The binder, an antibody Fv, covered a mostly helical surface of the bacterial XisI protein. On one side lay the N-terminal helix, with acidic side chains set among leucines, and on the other a later helix running into a short loop containing glycine, valine and proline. All structures and binding effects described here were estimates from a computational model, not measurements.

Target sequence: MDRLNEYRQLIRDLIKDHTKVPYKHGDIKFETVFDSESDRYLLMILGRENKRYEHGCLLHVDIINGKIWIQRDGTEEGIATQLVEAGVPKGQIVLGFKSPERRKDTEFAVA

Starting binder: VH: QITLKESGPTLVKPTQTLTLTCTFSGFSEPFSRINVSWIRQPPGKALEWLALIIIIDRRRNNPSLKSRLTVTKDTSKNQVVLTMTNMDPVDTATYYCARIKGYLYLDYWGQGTLVTVSS VL: DIQMTQSPSSLSTSVGDRVTITCRASQGVDNPPAWYQQKPGKAPKLLIYETKKLQSGVASRFSGSGSGTDFTFTISSLQPEDVATYFCQQADISTSTFGQGTKLEIK

Predicted complex (target, then binder):
Amino acid sequence: MDRLNEYRQLIRDLIKDHTKVPYKHGDIKFETVFDSESDRYLLMILGRENKRYEHGCLLHVDIINGKIWIQRDGTEEGIATQLVEAGVPKGQIVLGFKSPERRKDTEFAVA
Amino acid sequence: QITLKESGPTLVKPTQTLTLTCTFSGFSEPFSRINVSWIRQPPGKALEWLALIIIIDRRRNNPSLKSRLTVTKDTSKNQVVLTMTNMDPVDTATYYCARIKGYLYLDYWGQGTLVTVSS
Amino acid sequence: DIQMTQSPSSLSTSVGDRVTITCRASQGVDNPPAWYQQKPGKAPKLLIYETKKLQSGVASRFSGSGSGTDFTFTISSLQPEDVATYFCQQADISTSTFGQGTKLEIK
């Protein structure tokens, strides 16, 4: 369906846009990991900050059963807000990092 | 309060290119986060969506007019520009710009500008 | 793409009457529709968004409802200033479609 392909493209574009601004310091690099077969979309950070090695996931977005699942969002702007601003209905977005009980207190989907 | 104003020619000859500018004022957020749609209305007829430009420079054109439309945003001037090529008398309409909010609804509209394409 | 069909195309009724306008989508919609009022010579004004939410500054006599493919716009008690053409709108991530409009007059 064209809708799911639009979601995939939007997710990739939003994640790529986050790579345009350096993370904290210029020694930290971004690596995108897009698996379209399983609909797993990640933004990884890796590198060194003052002799400490940094390796982690900044953004983790899935498509599960036709809905967008935000599993990790370490950004200040919030990727859910960006998805809504791009025209994705709140009922198509799941805040996967929240428990089902806490999801009920939002306008987003529970599942 | 946000205001929008359309500007551009009111009379265009067939085959010419129409360029319309929407100028924003009275907003508090960065202009890069303001989402804009263009809509037209032939006299006495329904509203027809033309194009939109939203966050991260995502652009969409009405498929029936796709190749004729270009929409761009100039954040330094708080403007959104619509270009429509190969104008024809059937394109005579009032052209509006509007702000997109939330689920792609249009919460603030410009006054509109009537563009007449003389045959 | 999704077609939005409004009915009726025109309506003439009396001050104080209840007015009902319907909008039907050609297929199920994920983004809730919006409703606009347009007075002659003026730009449209947003009244209802997300099926039933009132835009700020809109009188409480206006309401909306519906789900799936069938949506309804209601004026509980028609006032003289409500003479206008009313449009529904559906939009998704790709496109936006307006209904053809309903012209409302007072007899």

Residues were numbered sequentially along each chain, not by an antibody scheme. Binder residues are marked heavy or light, and unmarked residues belong to the target. Each variant was made from and compared with the parent sequence, the best design up to that point. Mutations were carried forward only where stated.

The first variant combined heavy N35E and I55E with light N31H and S94R. Heavy N35 had hydrogen-bonded to the E85 backbone, heavy I55 had rested against Q82, E85 and A86, light N31 had touched P89, and light S94 had grazed E6. This variant was predicted to lose much of its affinity. It could not be placed reliably on the target. Two new carboxylates near E85 may have been repelled, although no mutation was tested alone.

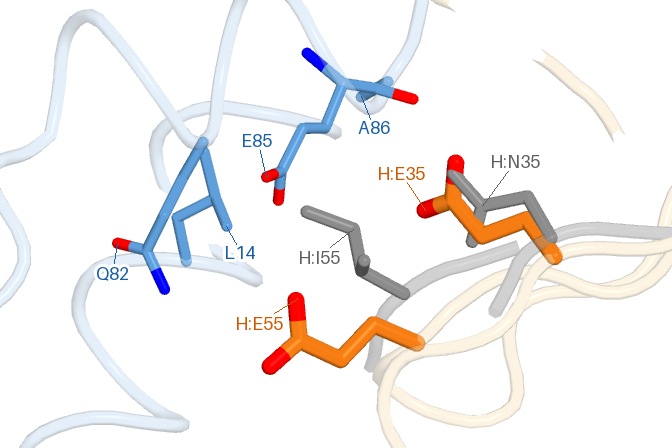
Heavy I55E and N35E laid onto the parent's pose near L14, Q82, E85 and A86, with old side chains gray, new ones orange and target residues blue. Dashes in these pictures mark polar contacts in a single prediction; the text goes by what most predictions agree on, which may be fewer bonds.

Heavy R33K replaced an arginine that had formed a salt bridge with E85. When this mutation was made, predicted binding was comparable. The lysine paired with E77 instead and light D30 reached P89, while the heavy N35 hydrogen bond and the contact of heavy I55 with A86 lapsed. One salt bridge apparently stood in for another.

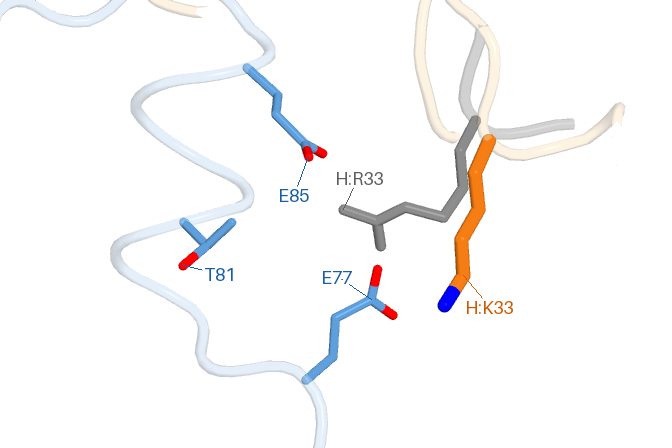
Heavy R33K with target residues E77, T81 and E85.

Heavy N35R and light I93H altered the asparagine bonded to the E85 backbone and an isoleucine lying against E6 and L10. With these mutations, the binder was expected to grip the target worse. Heavy R35 touched E85 without forming a salt bridge, and light H93 only brushed R3, E6 and G87. Among other shifts, heavy R58 lost its pairing with E6. Looser packing against the helix was one plausible cause.

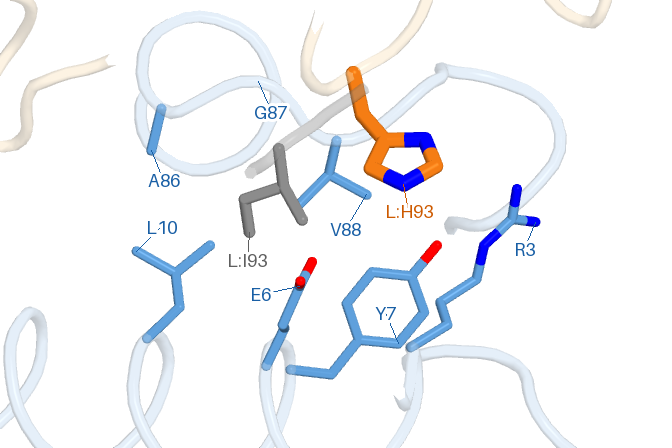
Light I93H with R3, E6, Y7, L10, A86, G87 and V88.

Heavy I54T, R58L and Y103R were combined with light N31D. Heavy I54 had touched A86, heavy R58 had paired with E6 and D13 while lying on L10, heavy Y103 had covered V88 to K90, and light N31 had met P89. The variant suffered a large predicted loss of affinity. No dependable pose emerged, perhaps because salt bridges and nonpolar packing were removed together.

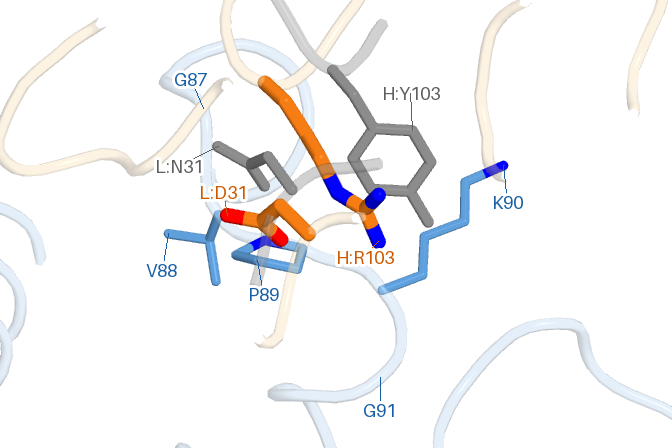
Heavy Y103R and light N31D with the target stretch from G87 to G91.

Heavy R60Y exchanged another arginine paired with E6. Once it was made, modelled binding was poorer. The tyrosine found no stable partner on the target. A bulky ring may have suited this site poorly, or the salt bridge may have mattered in this particular parent sequence.

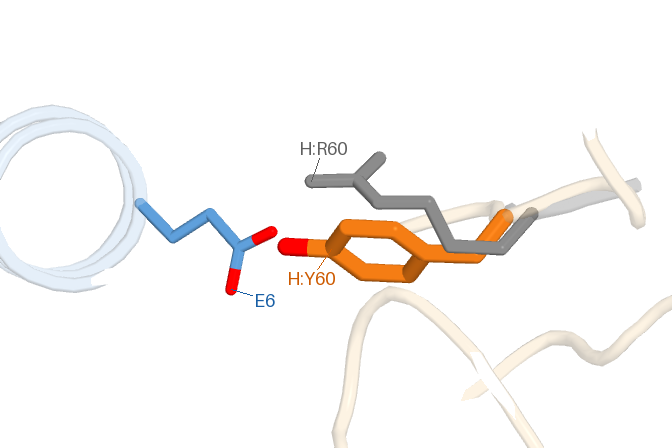
Heavy R60Y with target residue E6.

Light D30Y and S94L replaced an aspartate salt-bridged to R3 and the serine that grazed E6. With this pair, the binder was predicted to grip the target better, and the variant became the parent sequence. Light Y30 lay against R3, P89 and Q92, and light L94 against R3 and E6. Light D92 took over the salt bridge to R3, and light I93 gained a backbone-to-backbone hydrogen bond with G87. The added packing probably outweighed losses elsewhere, including the bridge from light K53 to E107.

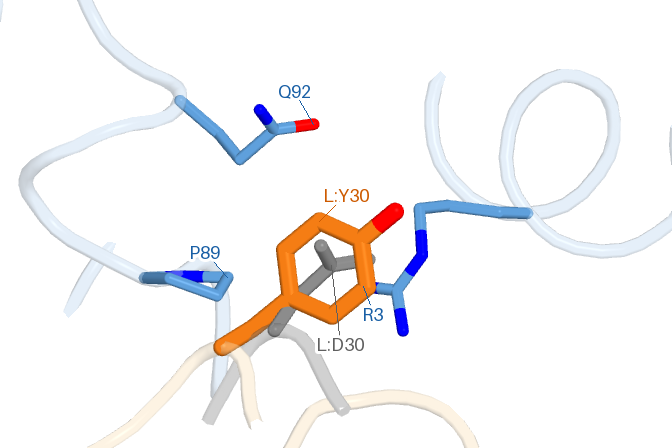
Light D30Y with R3, P89 and Q92.

Light P32N changed a proline that had made no lasting target contact. The variant gained predicted affinity, and the mutation was carried forward. Light N32 settled against P89 as light N31 withdrew from it. Light Y30 left R3 and hydrogen-bonded to Q92, while heavy Y103 traded K90 for G87 and V88. Removing the rigid proline may have let the binder fit the target loop more closely.

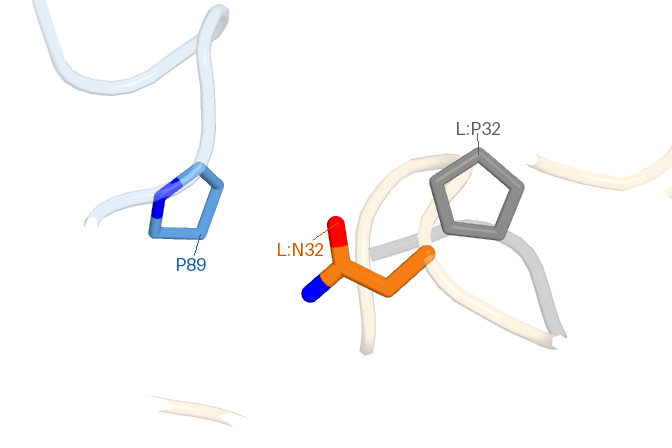
Light P32N with target residue P89.

Light D92Y and I93K replaced the aspartate paired with R3 and the isoleucine that contacted E6, Y7, L10 and G87. When both were made, computed binding was far poorer. Neither new residue held on to the target, and heavy R58 lost its bridge to D13. The likely costs were the missing partner for R3 and a charge introduced at a largely nonpolar site.

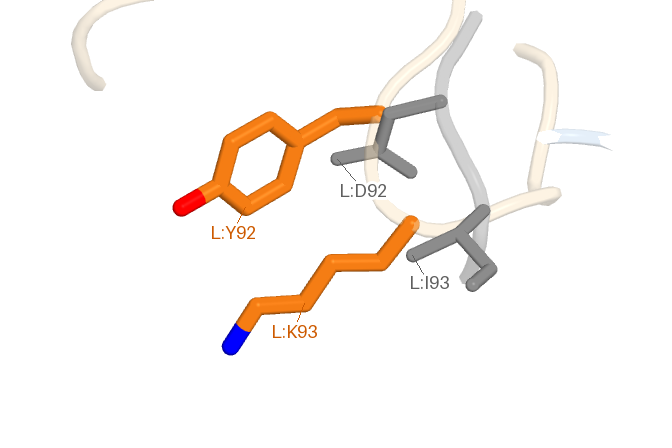
Light I93K and D92Y, with the old binder laid onto the new pose and no target residue near enough to draw.

Heavy I54V and Y103T shortened side chains that had touched, respectively, A86 and the patch of V84, G87, V88 and P89. With these mutations, the binder was expected to grip about as well as before. Heavy V54 only skimmed E85 and A86, and heavy T103 met V84 and K90. New contacts of heavy I55 with A86 and light D92 with P89 may have compensated.

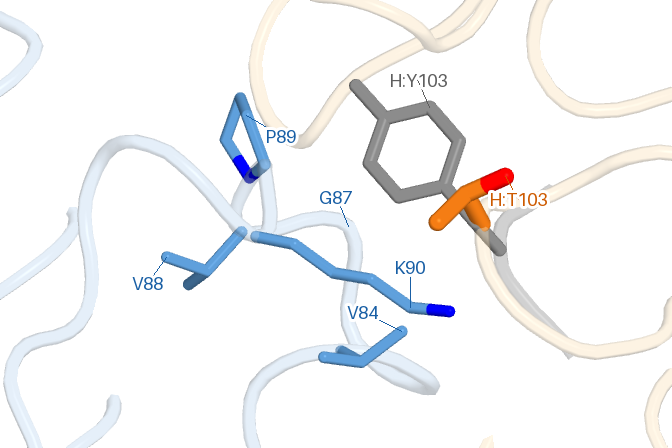
Heavy Y103T with V84 and G87 to K90.

Heavy I56N and R58K were joined by light E50D and D92E. Heavy I56 had lain on D13, L14 and D17, and salt bridges had linked heavy R58 to E6 and D13, light E50 to K90, and light D92 to R3. Predicted affinity fell sharply, and no reliable complex was obtained. All charges were conserved, so altered side-chain reach or the loss of the nonpolar isoleucine could have been responsible.

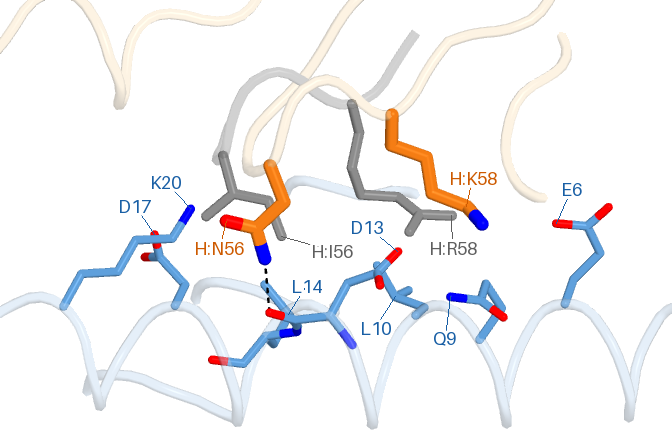
Heavy R58K and I56N with E6, Q9, L10, D13, L14, D17 and K20.

Heavy Y103W and L104N changed the tyrosine covering V84 and G87 to P89, and the leucine resting on G87. When these were made, binding was predicted to be much poorer. The binder's position was left uncertain. A larger ring and a polar neighbour may have fitted badly against this nonpolar turn.

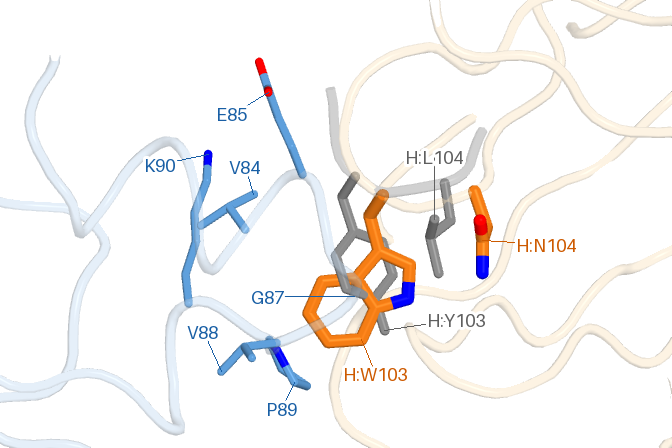
Heavy Y103W and L104N laid onto the parent's pose near V84, E85 and G87 to K90.

Heavy R60E, Y103T and Y105R came with light L94S. Heavy R60 had paired with E6, heavy Y103 had covered the loop, heavy Y105 had lacked a regular contact, and light L94 had touched M1, R3 and E6. With this set, the modelled grip was far worse. Heavy E60 and R105 made no stable contact, heavy T103 scarcely reached V84, and light S94 hydrogen-bonded to E6. Reduced packing and a carboxylate near the acidic helix probably contributed.

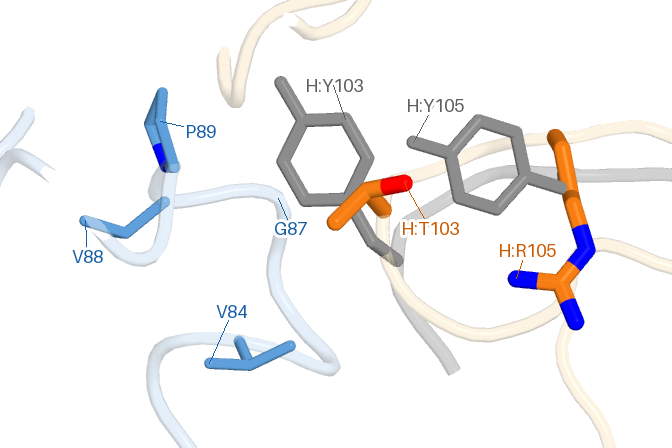
Heavy Y103T and Y105R with V84, G87, V88 and P89.

Heavy I56H replaced the isoleucine seated on D13, L14 and D17. This variant was computed to lose a great deal of affinity. The histidine made only glancing contact with L14, D17 and Q82, while heavy I55 left E85 and heavy R58 lost its bridge to E6. The isoleucine's close fit against the helix seemed to support its neighbours as well.

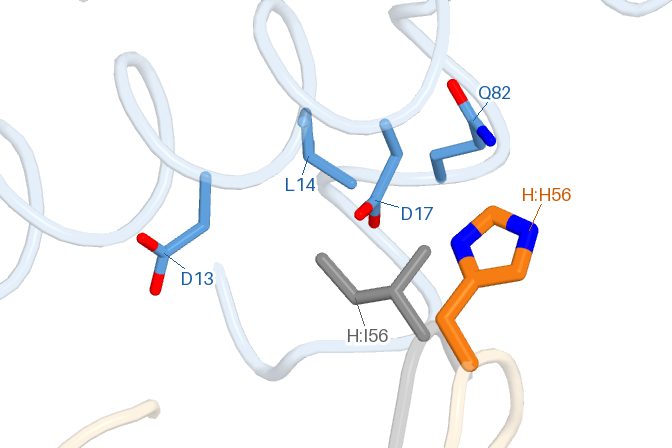
Heavy I56H with D13, L14, D17 and Q82.

Heavy I56K and light L94F altered that same isoleucine and the leucine lying on M1, R3 and E6. When both were introduced, expected binding was far poorer, with no trustworthy pose. Although lysine complemented D13 and D17 in charge, nonpolar fit against L14 may have mattered more. The phenylalanine could also have been too bulky.

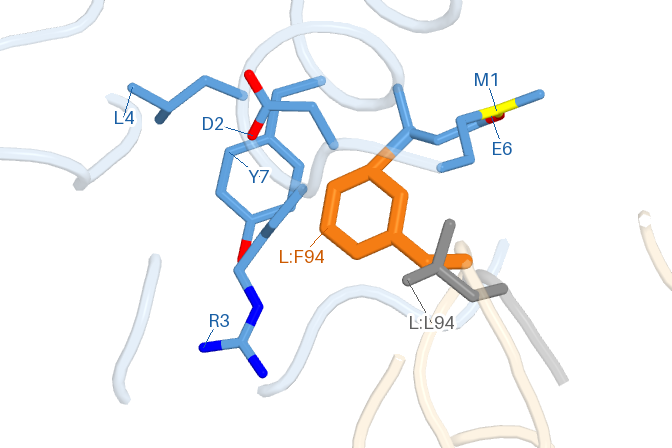
Light L94F with M1, D2, R3, L4, E6 and Y7.

Heavy R58M and Y103Q replaced the arginine spanning E6, L10 and D13 and the tyrosine on V84 and the loop. With these mutations, the binder was predicted to hold the target less well. Heavy M58 kept L10 but could form no salt bridges, heavy Q103 retained only G87 and P89, and heavy R33 lost a pairing with E77. Either lost charge pairing or reduced loop coverage could have explained the decline.

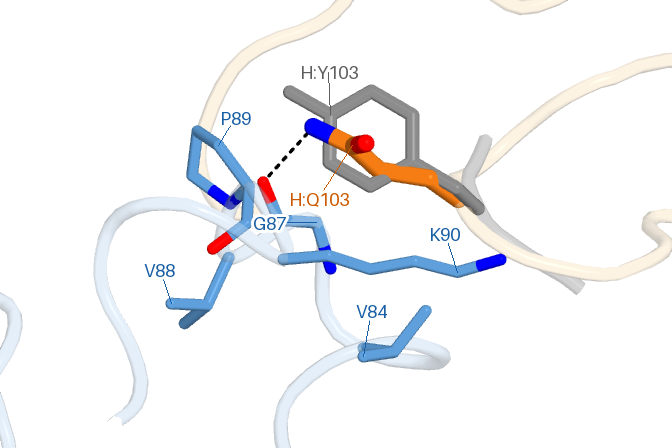
Heavy Y103Q with V84 and G87 to K90.

Heavy N35M was combined with light N31D, T95G and S96I. Heavy N35 by then only grazed E85, and the light residues had no persistent target contacts. The variant gained modelled affinity and became the parent sequence. Heavy M35 rested against E85, the new light residues still made no steady contact, and light I93 lost its packing against G87. Methionine packing may have helped, but indirect effects of the light mutations could not be excluded.

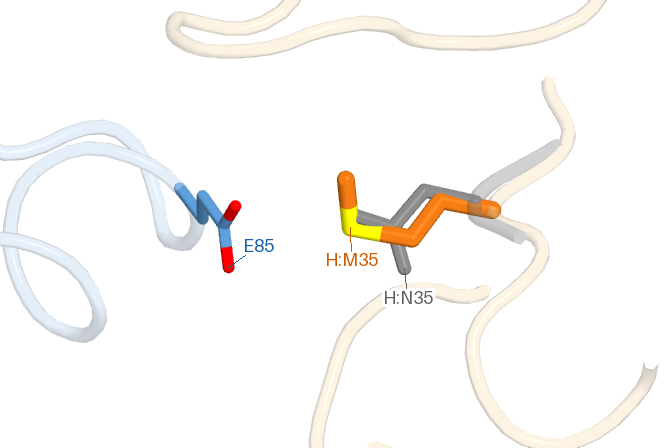
Heavy N35M with target residue E85.

Light I93W and L94F enlarged the isoleucine on E6, Y7 and L10 and the leucine on M1, R3 and E6. When they were made, predicted binding was much poorer. Light W93 kept its helix contacts and reached G87 and V88, but the backbone hydrogen bond to G87 disappeared. Light F94 disengaged, and heavy R60 and light D92 lost their salt bridges. The rings were probably too large to be accommodated together.

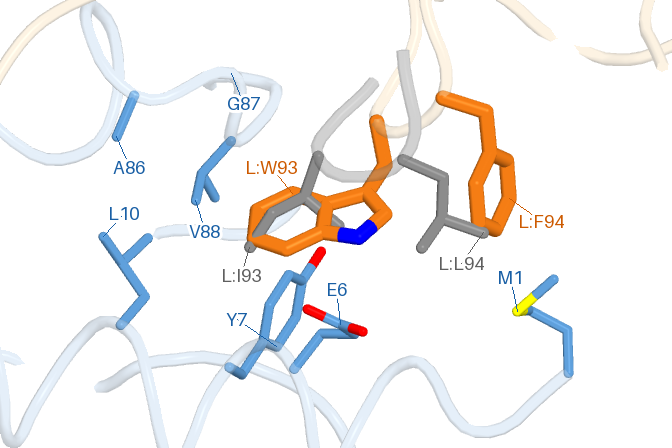
Light I93W and L94F with M1, E6, Y7, L10, A86, G87 and V88.

Heavy R33K and R60V changed an arginine that no longer had a stable contact and the one paired with E6. With both, the binder was expected to grip the target about the same. Neither new residue engaged the target, suggesting that the heavy R60 salt bridge was dispensable in this background.

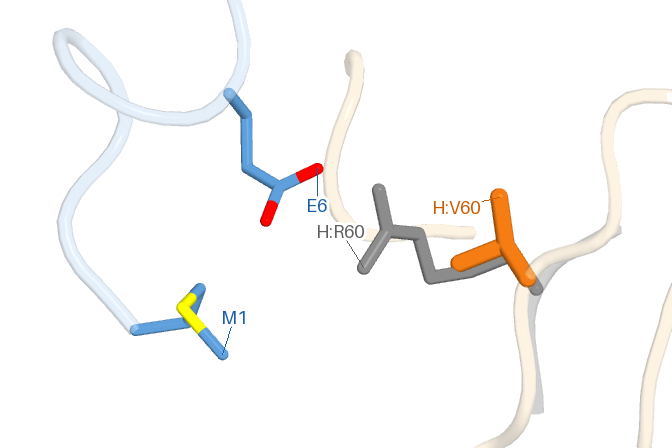
Heavy R60V with M1 and E6.

The best design overall carried heavy N35M and light D30Y, N31D, P32N, S94L, T95G and S96I. It was predicted to bind far better than the starting binder, and its interface was modelled with confidence.

Final binder: VH: QITLKESGPTLVKPTQTLTLTCTFSGFSEPFSRIMVSWIRQPPGKALEWLALIIIIDRRRNNPSLKSRLTVTKDTSKNQVVLTMTNMDPVDTATYYCARIKGYLYLDYWGQGTLVTVSS VL: DIQMTQSPSSLSTSVGDRVTITCRASQGVYDNPAWYQQKPGKAPKLLIYETKKLQSGVASRFSGSGSGTDFTFTISSLQPEDVATYFCQQADILGITFGQGTKLEIK

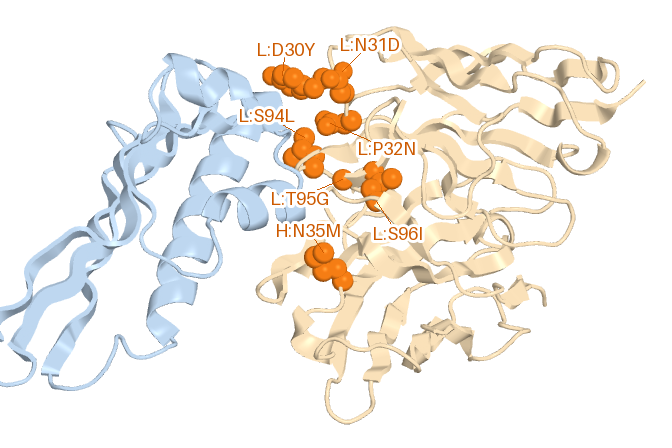
The whole final complex, with the target pale blue, the binder pale orange and side chains that differ from the start as orange spheres.

Taken together, the predictions favored aliphatic side chains along the N-terminal helix: isoleucine at heavy 56 against L14, isoleucine at light 93 against Y7 and L10 with its backbone bonded to G87, and leucine at light 94 against M1, R3 and E6. Beside these, they favored arginine at heavy 58 for E6 and D13, and aspartate at light 92 for R3. Around the later helix and its loop, the preferred residues were uncharged: methionine at heavy 35, aliphatic residues at heavy 54, 55 and 104, tyrosines at heavy 103 and light 30, and asparagine at light 32. Of these preferences, only those at heavy 56 and light 32 rested on single mutations. Lysine at heavy 33, valine at heavy 60 and, in one pairing, threonine at heavy 103 were tolerated. The predictions argued against polar or charged replacements at heavy 56 and tyrosine at heavy 60 and, less directly, against aromatic rings at light 93 and 94 and new carboxylates facing E6 or E85.